The target is a glycosyltransferase subfamily 4-like N-terminal domain-containing protein from an Acidobacteriota bacterium, possibly a single domain of it: MKPCVLHLVDSFHQGGTERQALQLVRLLHEAGEYRVRMACLSGEGALRYEAERLELGEIPGFPLKSFYDANAVKQLRRLVHFIRAEEIELIHTHDFYTNIFGMTAAKLARTRHEKSSPFITDWIRRA

The starting binder is a nanobody of 124 residues: EVQLVESGGGLVQPGGSLRLSCAASGRTDDGVQMGWYRQAPGKGRELVAGIWEIVGLTGYADSVKGRFTISRDNAKNTLYLQMNSLRPEDTAVYYCAFITIDDDPGNIRDARYWGQGTLVTVSS

Co-folded model of the target and the binder:
């Protein structure tokens, strides 16, 4: 089975980071060497429909209001479950908030699951 | 399965400083956040400062921003709260909290562990 890569974006608003993330997702999907999935902290933004047109599967949202309330822990738990269930092997994050949320989830997905541990790469530095 | 022991509370004059410590022991590898909470007489427990365990992001209640600093010593598994420019309204019992992720399949909930608290009194 092809390794699965998750791209975690903050939102789908029109920004340089969001456009670069979407271009990378499209190219990786078209190259065919990886299963590619997307997820978001907010499902809002004009680029959402372009992401959906890639037909990568559902794009789950993990809405946050604060990093320090019970909801933040709930959303983090949901992301950890998604990582484990989809057997995500690599997480690409594209901004400050997705780095924080994604790195935490990837580490926690490893903690009680020896076989599938995603690696994190910050594509912003490489673009 | 996590034990938390707070220390460093006491009586201090307005404008003074204290440093609180919270030593964590037990199973800490599934920690999401640690934080300092406080409870004044007749009030509910409120977040003072928090830190995300893995990435180190900190956050503060507006009432303490600029005066308090949360930090962590990973080698000692100890959380600190440096409290400067203390005011009478900072008088409270301060609690350390450790929030973990529950990995029970199909059950999503917070697991929160609390210390017993350390009293801070700011008075002339």
């Amino acid at each position: 089975m092809k390794p699965c890569v998750l791209h975690l974006v903050d939102s789908f608003h029109q920004g340089g980071t969001e456009r670069q993330a979407l271009q990378l997702v499209r190219l990786l999907h078209e190259a065919g060497e990886y299963r590619v999935r997307m997820a978001c902290l907010s499902g809002e933004g004009a680029l959402r429909y372009e992401a959906e047109r890639l037909e990568l599967g559902e794009i789950p949202g993990f809405p946050l209001k604060s990093f320090y309330d019970a909801n933040a822990v709930k959303q983090l738990r949901r992301l950890v479950h998604f990582i484990r269930a989809e057997e995500i092997e690599l997480i690409h994050t594209h901004d400050f908030y997705t780095n924080i949320f994604g790195m935490t989830a990837a580490k926690l997905a490893r903690t009680r699951h020896e076989k599938s541990s995603p690696f994190i790469t910050d594509w912003i530095r490489r673009a | 399965e996590v034990q938390l022991v707070e220390s460093g509370g006491g009586l201090v004059q307005p404008g003074g400083s204290l440093r609180l410590s919270c030593a964590a022991s037990g199973r800490t590898d599934d920690g999401v956040q640690m934080g300092w909470y406080r409870q004044a007489p007749g009030k509910g427990r409120e977040l003072v400062a928090g830190i995300w365990e893995i990435v180190g992001l900190t956050g503060y209640a507006d009432s303490v921003k600029g005066r308090f600093t949360i930090s962590r010593d990973n080698a000692k598994n100890t959380l600190y709260l440096q409290m400067n420019s203390l005011r009478p309204e900072d008088t409270a019992v301060y609690y350390c909290a450790f929030i973990t992720i529950d990995d029970d399949p199909g059950n999503i909930r917070d697991a929160r562990y609390w210390g017993q608290g350390t009293l801070v009194t700011v008075s002339s």

The site comprises a target loop, Phe67 to Asp69, and helices that present hydrophobic residues such as Val73, Leu76, Ile100 and Leu108 alongside the basic Arg77, Lys107 and Arg112. Numbering runs sequentially along each chain and follows no antibody scheme. Every structure and every verdict on binding comes from computation rather than measurement. Each mutant carries substitutions in the binder and is compared with the working design, the best up to that point.

## Mutant 1: position 108

Changing isoleucine 108 to leucine in CDR3 is predicted to be tolerated, with about the same rank. Either isomer lies against target Arg77, so the two appear interchangeable here. The starting sequence remains the working design.

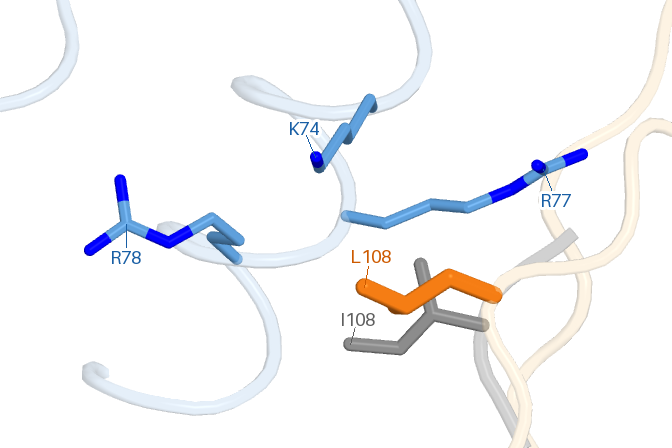
Isoleucine 108 to leucine, with the old side chain in gray, the new one in orange and target Lys74, Arg77 and Arg78 in blue. Each close-up shows one of several predicted models, with close polar atoms joined by dashes; the discussion ignores those that don't recur across predictions.

## Mutant 2: positions 57 and 110

Leucine 57 to arginine in CDR2, with aspartate 110 to tyrosine in CDR3, ranks far worse and is discarded. Leu57 had rested on target Phe67 and Ile100, while Asp110 formed a salt bridge with target Arg77. The mutant cannot be placed reliably. A charge in a hydrophobic patch and the removal of an ion pair are both plausible causes.

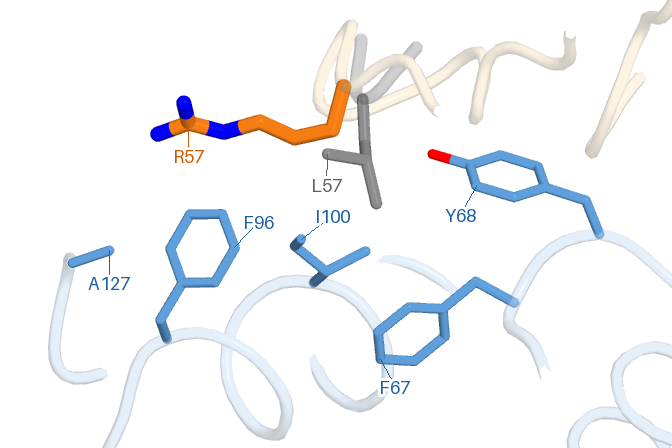
Leucine 57 to arginine, with target Phe67, Tyr68, Phe96 and Ile100.

## Mutant 3: positions 101 and 108

Together, isoleucine 101 to leucine and isoleucine 108 to leucine in CDR3 are predicted to strengthen binding, and both enter the working design. Leu101 keeps its contacts with target Leu76, Arg77 and Leu108 and adds Val80. Binder Leu108 now reaches target Val73 and Lys74 as well as Arg77. Since the substitution at 108 was neutral alone, Leu101 makes the difference in this background, perhaps because its branching fits the helix more closely.

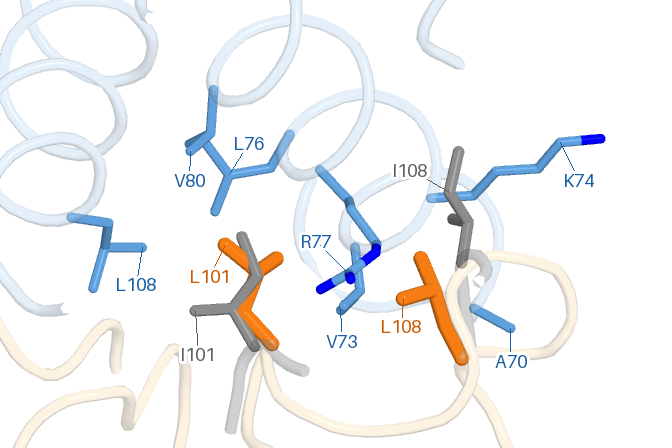
Isoleucines 101 and 108 to leucine, with target Val73, Lys74, Leu76, Arg77 and Val80.

## Mutant 4: positions 50, 57 and 108

Glycine 50 to leucine and leucine 57 to isoleucine in CDR2, with leucine 108 to glutamine, rank worse and are not kept. Leu50 presses on target Tyr68, which glycine only grazed, but binder residues 33, 47 and 52 stop packing against that tyrosine. Ile57 retains target Ile100 while losing Phe67 and the backbone hydrogen bond to Tyr68, and Gln108 finds no lasting partner. Either disturbed region could account for the decline.

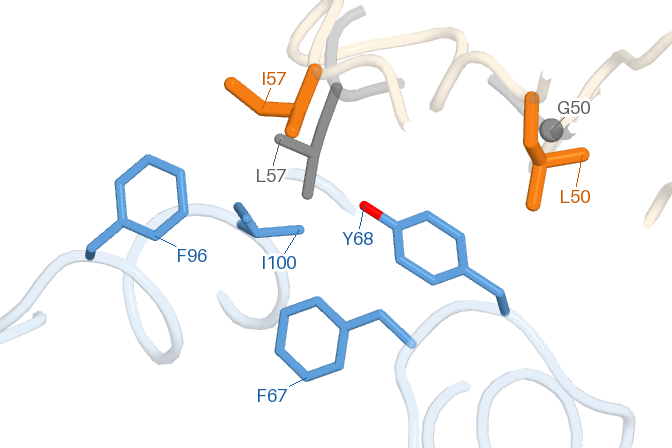
Leucine 57 to isoleucine and glycine 50 to leucine, with target Phe67, Tyr68, Phe96 and Ile100.

## Mutant 5: positions 33, 50 and 103

Combining glutamine 33 to isoleucine in CDR1, glycine 50 to tryptophan and aspartate 103 to tyrosine in CDR3 is predicted to be severely damaging, and the working design stands. No dependable pose emerges. Gln33 had hydrogen-bonded to the backbone of target Phe67, and Asp103 only brushed target Arg77. Tryptophan may crowd target Tyr68, although the three effects cannot be separated.

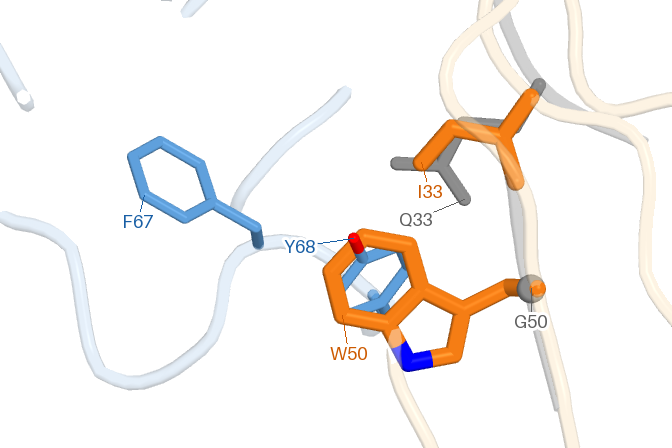
Glutamine 33 to isoleucine and glycine 50 to tryptophan, laid onto the earlier design's pose with target Phe67 and Tyr68.

## Mutant 6: positions 34 and 99

Methionine 34 to lysine in CDR1, with isoleucine 99 to phenylalanine in CDR3, ranks better and gives the next working design. Where Ile99 met only target Val73, the broader ring also covers Asp69 and Ala70. The pose shifts: framework Tyr37 gains a hydrogen bond to the backbone of target Tyr68, while binder Thr58 loses its bond to that residue. Residue 34 has no stable target contact before or after, so Phe99 is the more visible explanation, but an indirect effect of lysine remains possible.

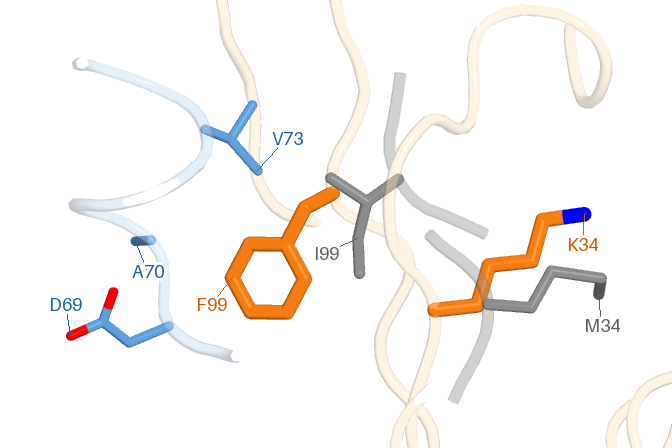
Isoleucine 99 to phenylalanine and methionine 34 to lysine, with target Asp69, Ala70 and Val73.

## Mutant 7: positions 32, 54 and 108

Valine 32 to alanine in CDR1, isoleucine 54 to proline in CDR2 and leucine 108 to tyrosine are predicted to weaken binding greatly, and are dropped. All three original residues lay on the helices: Val32 on target Val73, Leu76 and Leu108, Ile54 on target Thr104, Lys107 and Leu108, and binder Leu108 on target Arg77, Val80 and His81. The new pose is uncertain, but alanine offers less surface and proline may distort its loop.

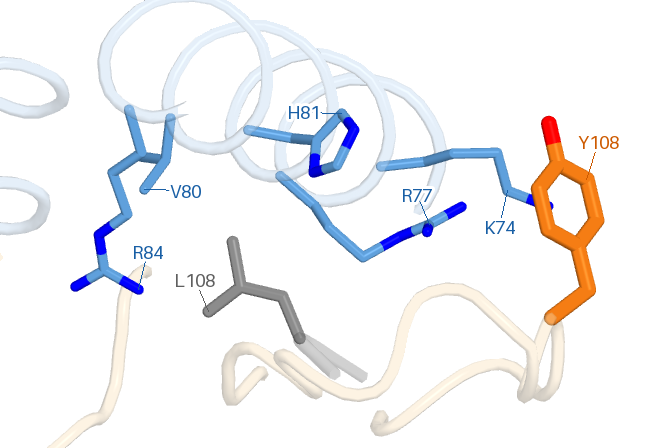
Leucine 108 to tyrosine, laid onto the earlier design's pose with target Arg77, Val80, His81 and Arg84.

## Mutant 8: position 59

On its own, glycine 59 to isoleucine in CDR2 ranks far worse and is rejected. A backbone hydrogen bond to target Tyr68 gives way to side-chain packing, and binder Val32 loses target Val73 and Leu108. A new salt bridge from binder Asp103 to target Arg112 does not compensate. The branched side chain probably takes up room that the target loop needs.

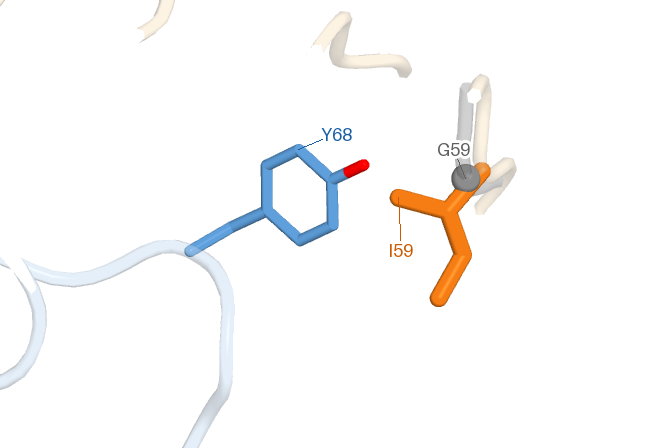
Glycine 59 to isoleucine, with target Tyr68.

## Mutant 9: position 50

Glycine 50 to aspartate is predicted to be highly damaging, leaving the working design unchanged. Glycine lay just within reach of target Tyr68, and the mutant has no trustworthy pose. A carboxylate here would plausibly be shielded from water by that ring and might also be repelled by target Asp69.

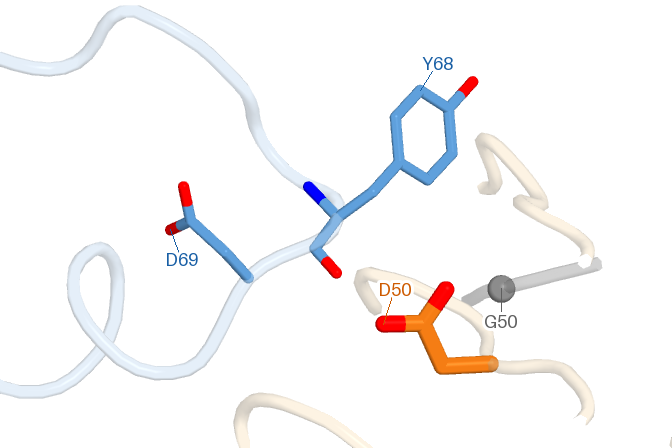
Glycine 50 to aspartate, with target Tyr68 and Asp69.

## Mutant 10: positions 59, 103 and 112

With glycine 59 to isoleucine, aspartate 103 to glutamine and arginine 112 to phenylalanine in CDR3, the binder ranks far worse, and none is retained. In the working design, Asp103 pairs with target Arg84 and binder Arg112 leans on target Ala70. The mutant's contacts cannot be assigned with confidence. Ile59 was already very harmful alone, so little can be inferred about its companions.

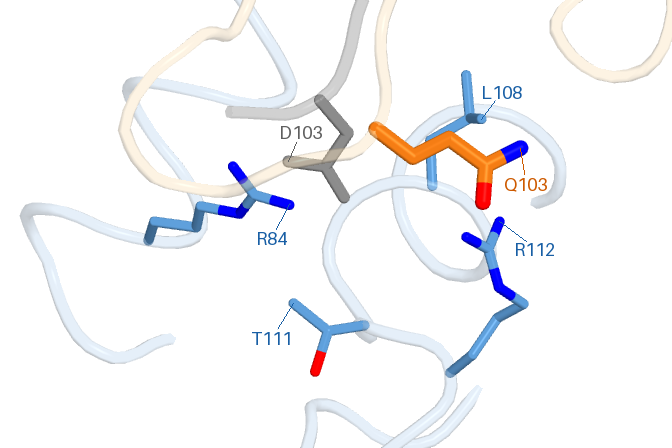
Aspartate 103 to glutamine, with target Arg84, Leu108, Thr111 and Arg112.

## Mutant 11: positions 51, 54 and 108

Isoleucine 51 to leucine in CDR2, isoleucine 54 to leucine and leucine 108 to phenylalanine are predicted to weaken binding sharply, and are set aside. Ile51 hardly met target Tyr68, whereas residues 54 and 108 lay on the helices. Without a reliable pose, the contacts do not explain the loss. As in mutant 7, an aromatic ring may fit poorly against target Arg77, Val80 and His81, but neither mutant isolates it.

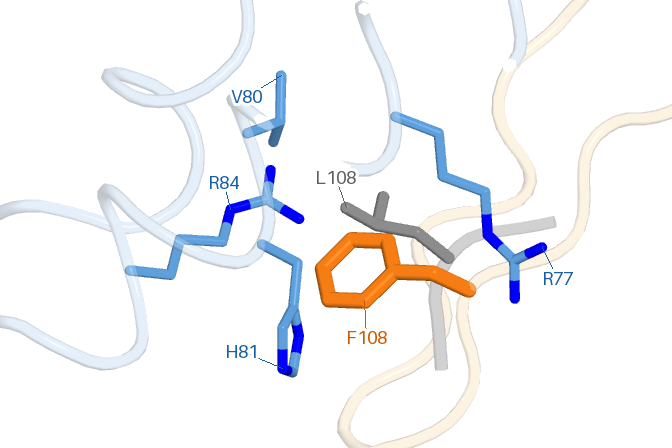
Leucine 108 to phenylalanine, with target Arg77, Val80, His81 and Arg84.

## Mutant 12: position 33

Glutamine 33 to leucine is predicted to be advantageous and joins the working design. Leucine gives up hydrogen bonds to the backbone of target Phe67 and Asp69, but keeps the packing on Tyr68 and Val73 and extends it to Asp69. Binder Trp52 meanwhile exchanges target Thr104 for Val73. A nonpolar side chain of similar size may suit this spot because it is less costly to bury than an amide.

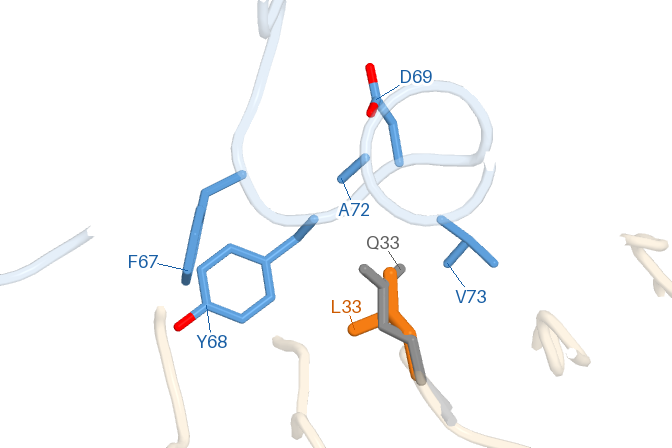
Glutamine 33 to leucine, with target Phe67, Tyr68, Asp69 and Val73.

## Mutant 13: position 33

Changing leucine 33 to tryptophan ranks far worse, so leucine stays. The indole touches target Tyr68 but loses Asp69 and Val73. Binder Trp52 also parts from target Val73, and Gly59 loses its hydrogen bond to target Tyr68. Size and shape therefore appear to matter here as well as hydrophobicity.

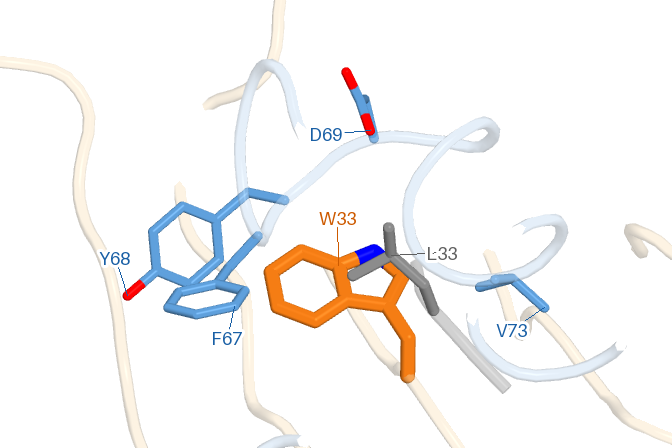
Leucine 33 to tryptophan, with target Phe67, Tyr68, Asp69 and Val73.

## Mutant 14: positions 34 and 57

Returning lysine 34 to methionine while changing leucine 57 to histidine is predicted to weaken binding, and neither is adopted. His57 keeps target Phe96 and Ile100 and hydrogen-bonds to Tyr68, but loses Phe67. Packing also lapses between binder Asp110 and target Arg77, and between binder Trp52 and target Val73. Residue 34 still has no steady partner, though the reversion may contribute indirectly.

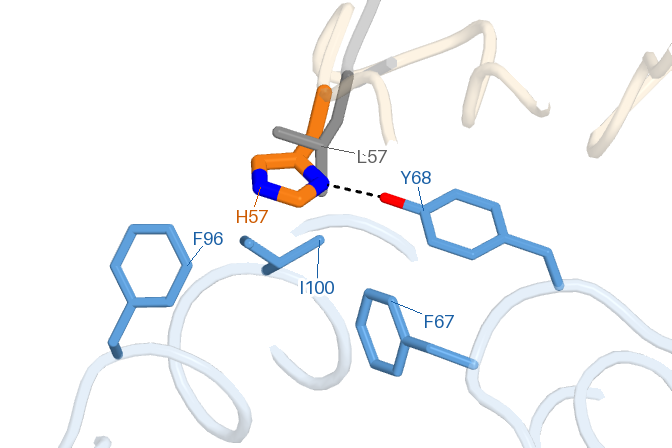
Leucine 57 to histidine, with target Phe67, Tyr68, Phe96 and Ile100.

## Mutant 15: positions 54, 57 and 112

Isoleucine 54 to leucine, leucine 57 to serine and arginine 112 to glutamate together rank better and are carried forward. Their own contacts shrink and do not explain the gain: Leu54 keeps target Lys107 and Leu108 without Thr104, Ser57 holds only target Ile100, and Glu112 scarcely reaches target Ala70. Elsewhere, binder Asp110 gains a salt bridge with target Lys74, and binder Val32 and Trp52 recover target Leu76 and Ile100, respectively. A more negative CDR3 may suit this basic surface. Binder Gly59 loses its hydrogen bond to target Tyr68, which suggests that bulk was the greater problem in mutant 8.

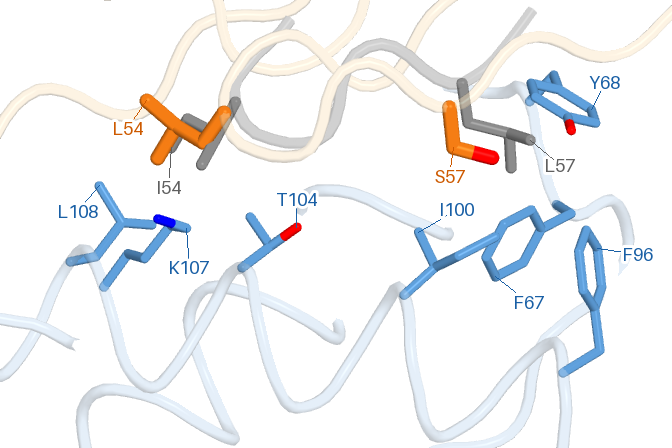
Isoleucine 54 to leucine and leucine 57 to serine, with target Phe67, Phe96, Ile100, Lys107 and Leu108.

## Mutant 16: position 52

Tryptophan 52 to leucine in CDR2 is predicted to be severely damaging, and tryptophan is retained. It had hydrogen-bonded to the backbone of target Phe67 while nestling among Phe67, Tyr68, Ala72, Val73 and Ile100. Leucine merely skims this pocket, apparently too small to fill it, and binder Val32 and Leu101 lose target Leu76. New hydrogen bonds from binder residues 57 to 59 to target Tyr68 do not offset the loss.

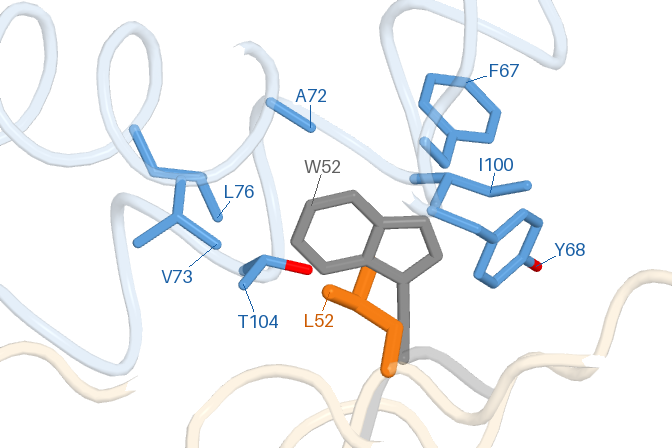
Tryptophan 52 to leucine, with target Phe67, Tyr68, Ala72, Val73 and Ile100.

## The design and its interface

The best design overall is mutant 15, which ranks far better than the start and has a confidently predicted interface: EVQLVESGGGLVQPGGSLRLSCAASGRTDDGVLKGWYRQAPGKGRELVAGIWELVGSTGYADSVKGRFTISRDNAKNTLYLQMNSLRPEDTAVYYCAFFTLDDDPGNLRDAEYWGQGTLVTVSS

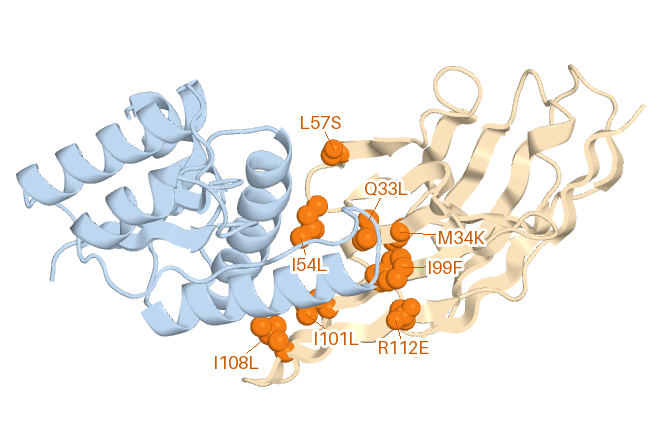
The whole final complex, with the target in pale blue, the binder in pale orange and side chains that differ from the start as orange spheres.

The predictions favor a hydrophobic core around target Phe67, Tyr68 and Val73. The firmest evidence supports a large aromatic tryptophan at binder position 52 and a medium-sized leucine at 33. Binder Val32, Leu47 and Phe99 complete this core, and Tyr37 hydrogen-bonds to the target loop's backbone. Along the helices, leucine is favored at binder position 101, with aliphatic residues also serving at 54, 55 and 108, while a small serine suffices at 57. At the basic rim, the favored design pairs acidic Asp103 with target Arg84 and Arg112, and Asp110 with target Lys74 and Arg77.

The predictions also favor keeping binder glycines 50 and 59, apparently to leave room for target Tyr68, and argue against shrinking residue 52 or placing a bulky ring at 33. Aromatic or polar residues at binder position 108, and removal of Asp103 or Asp110, also look best avoided, though that evidence comes only from combined substitutions.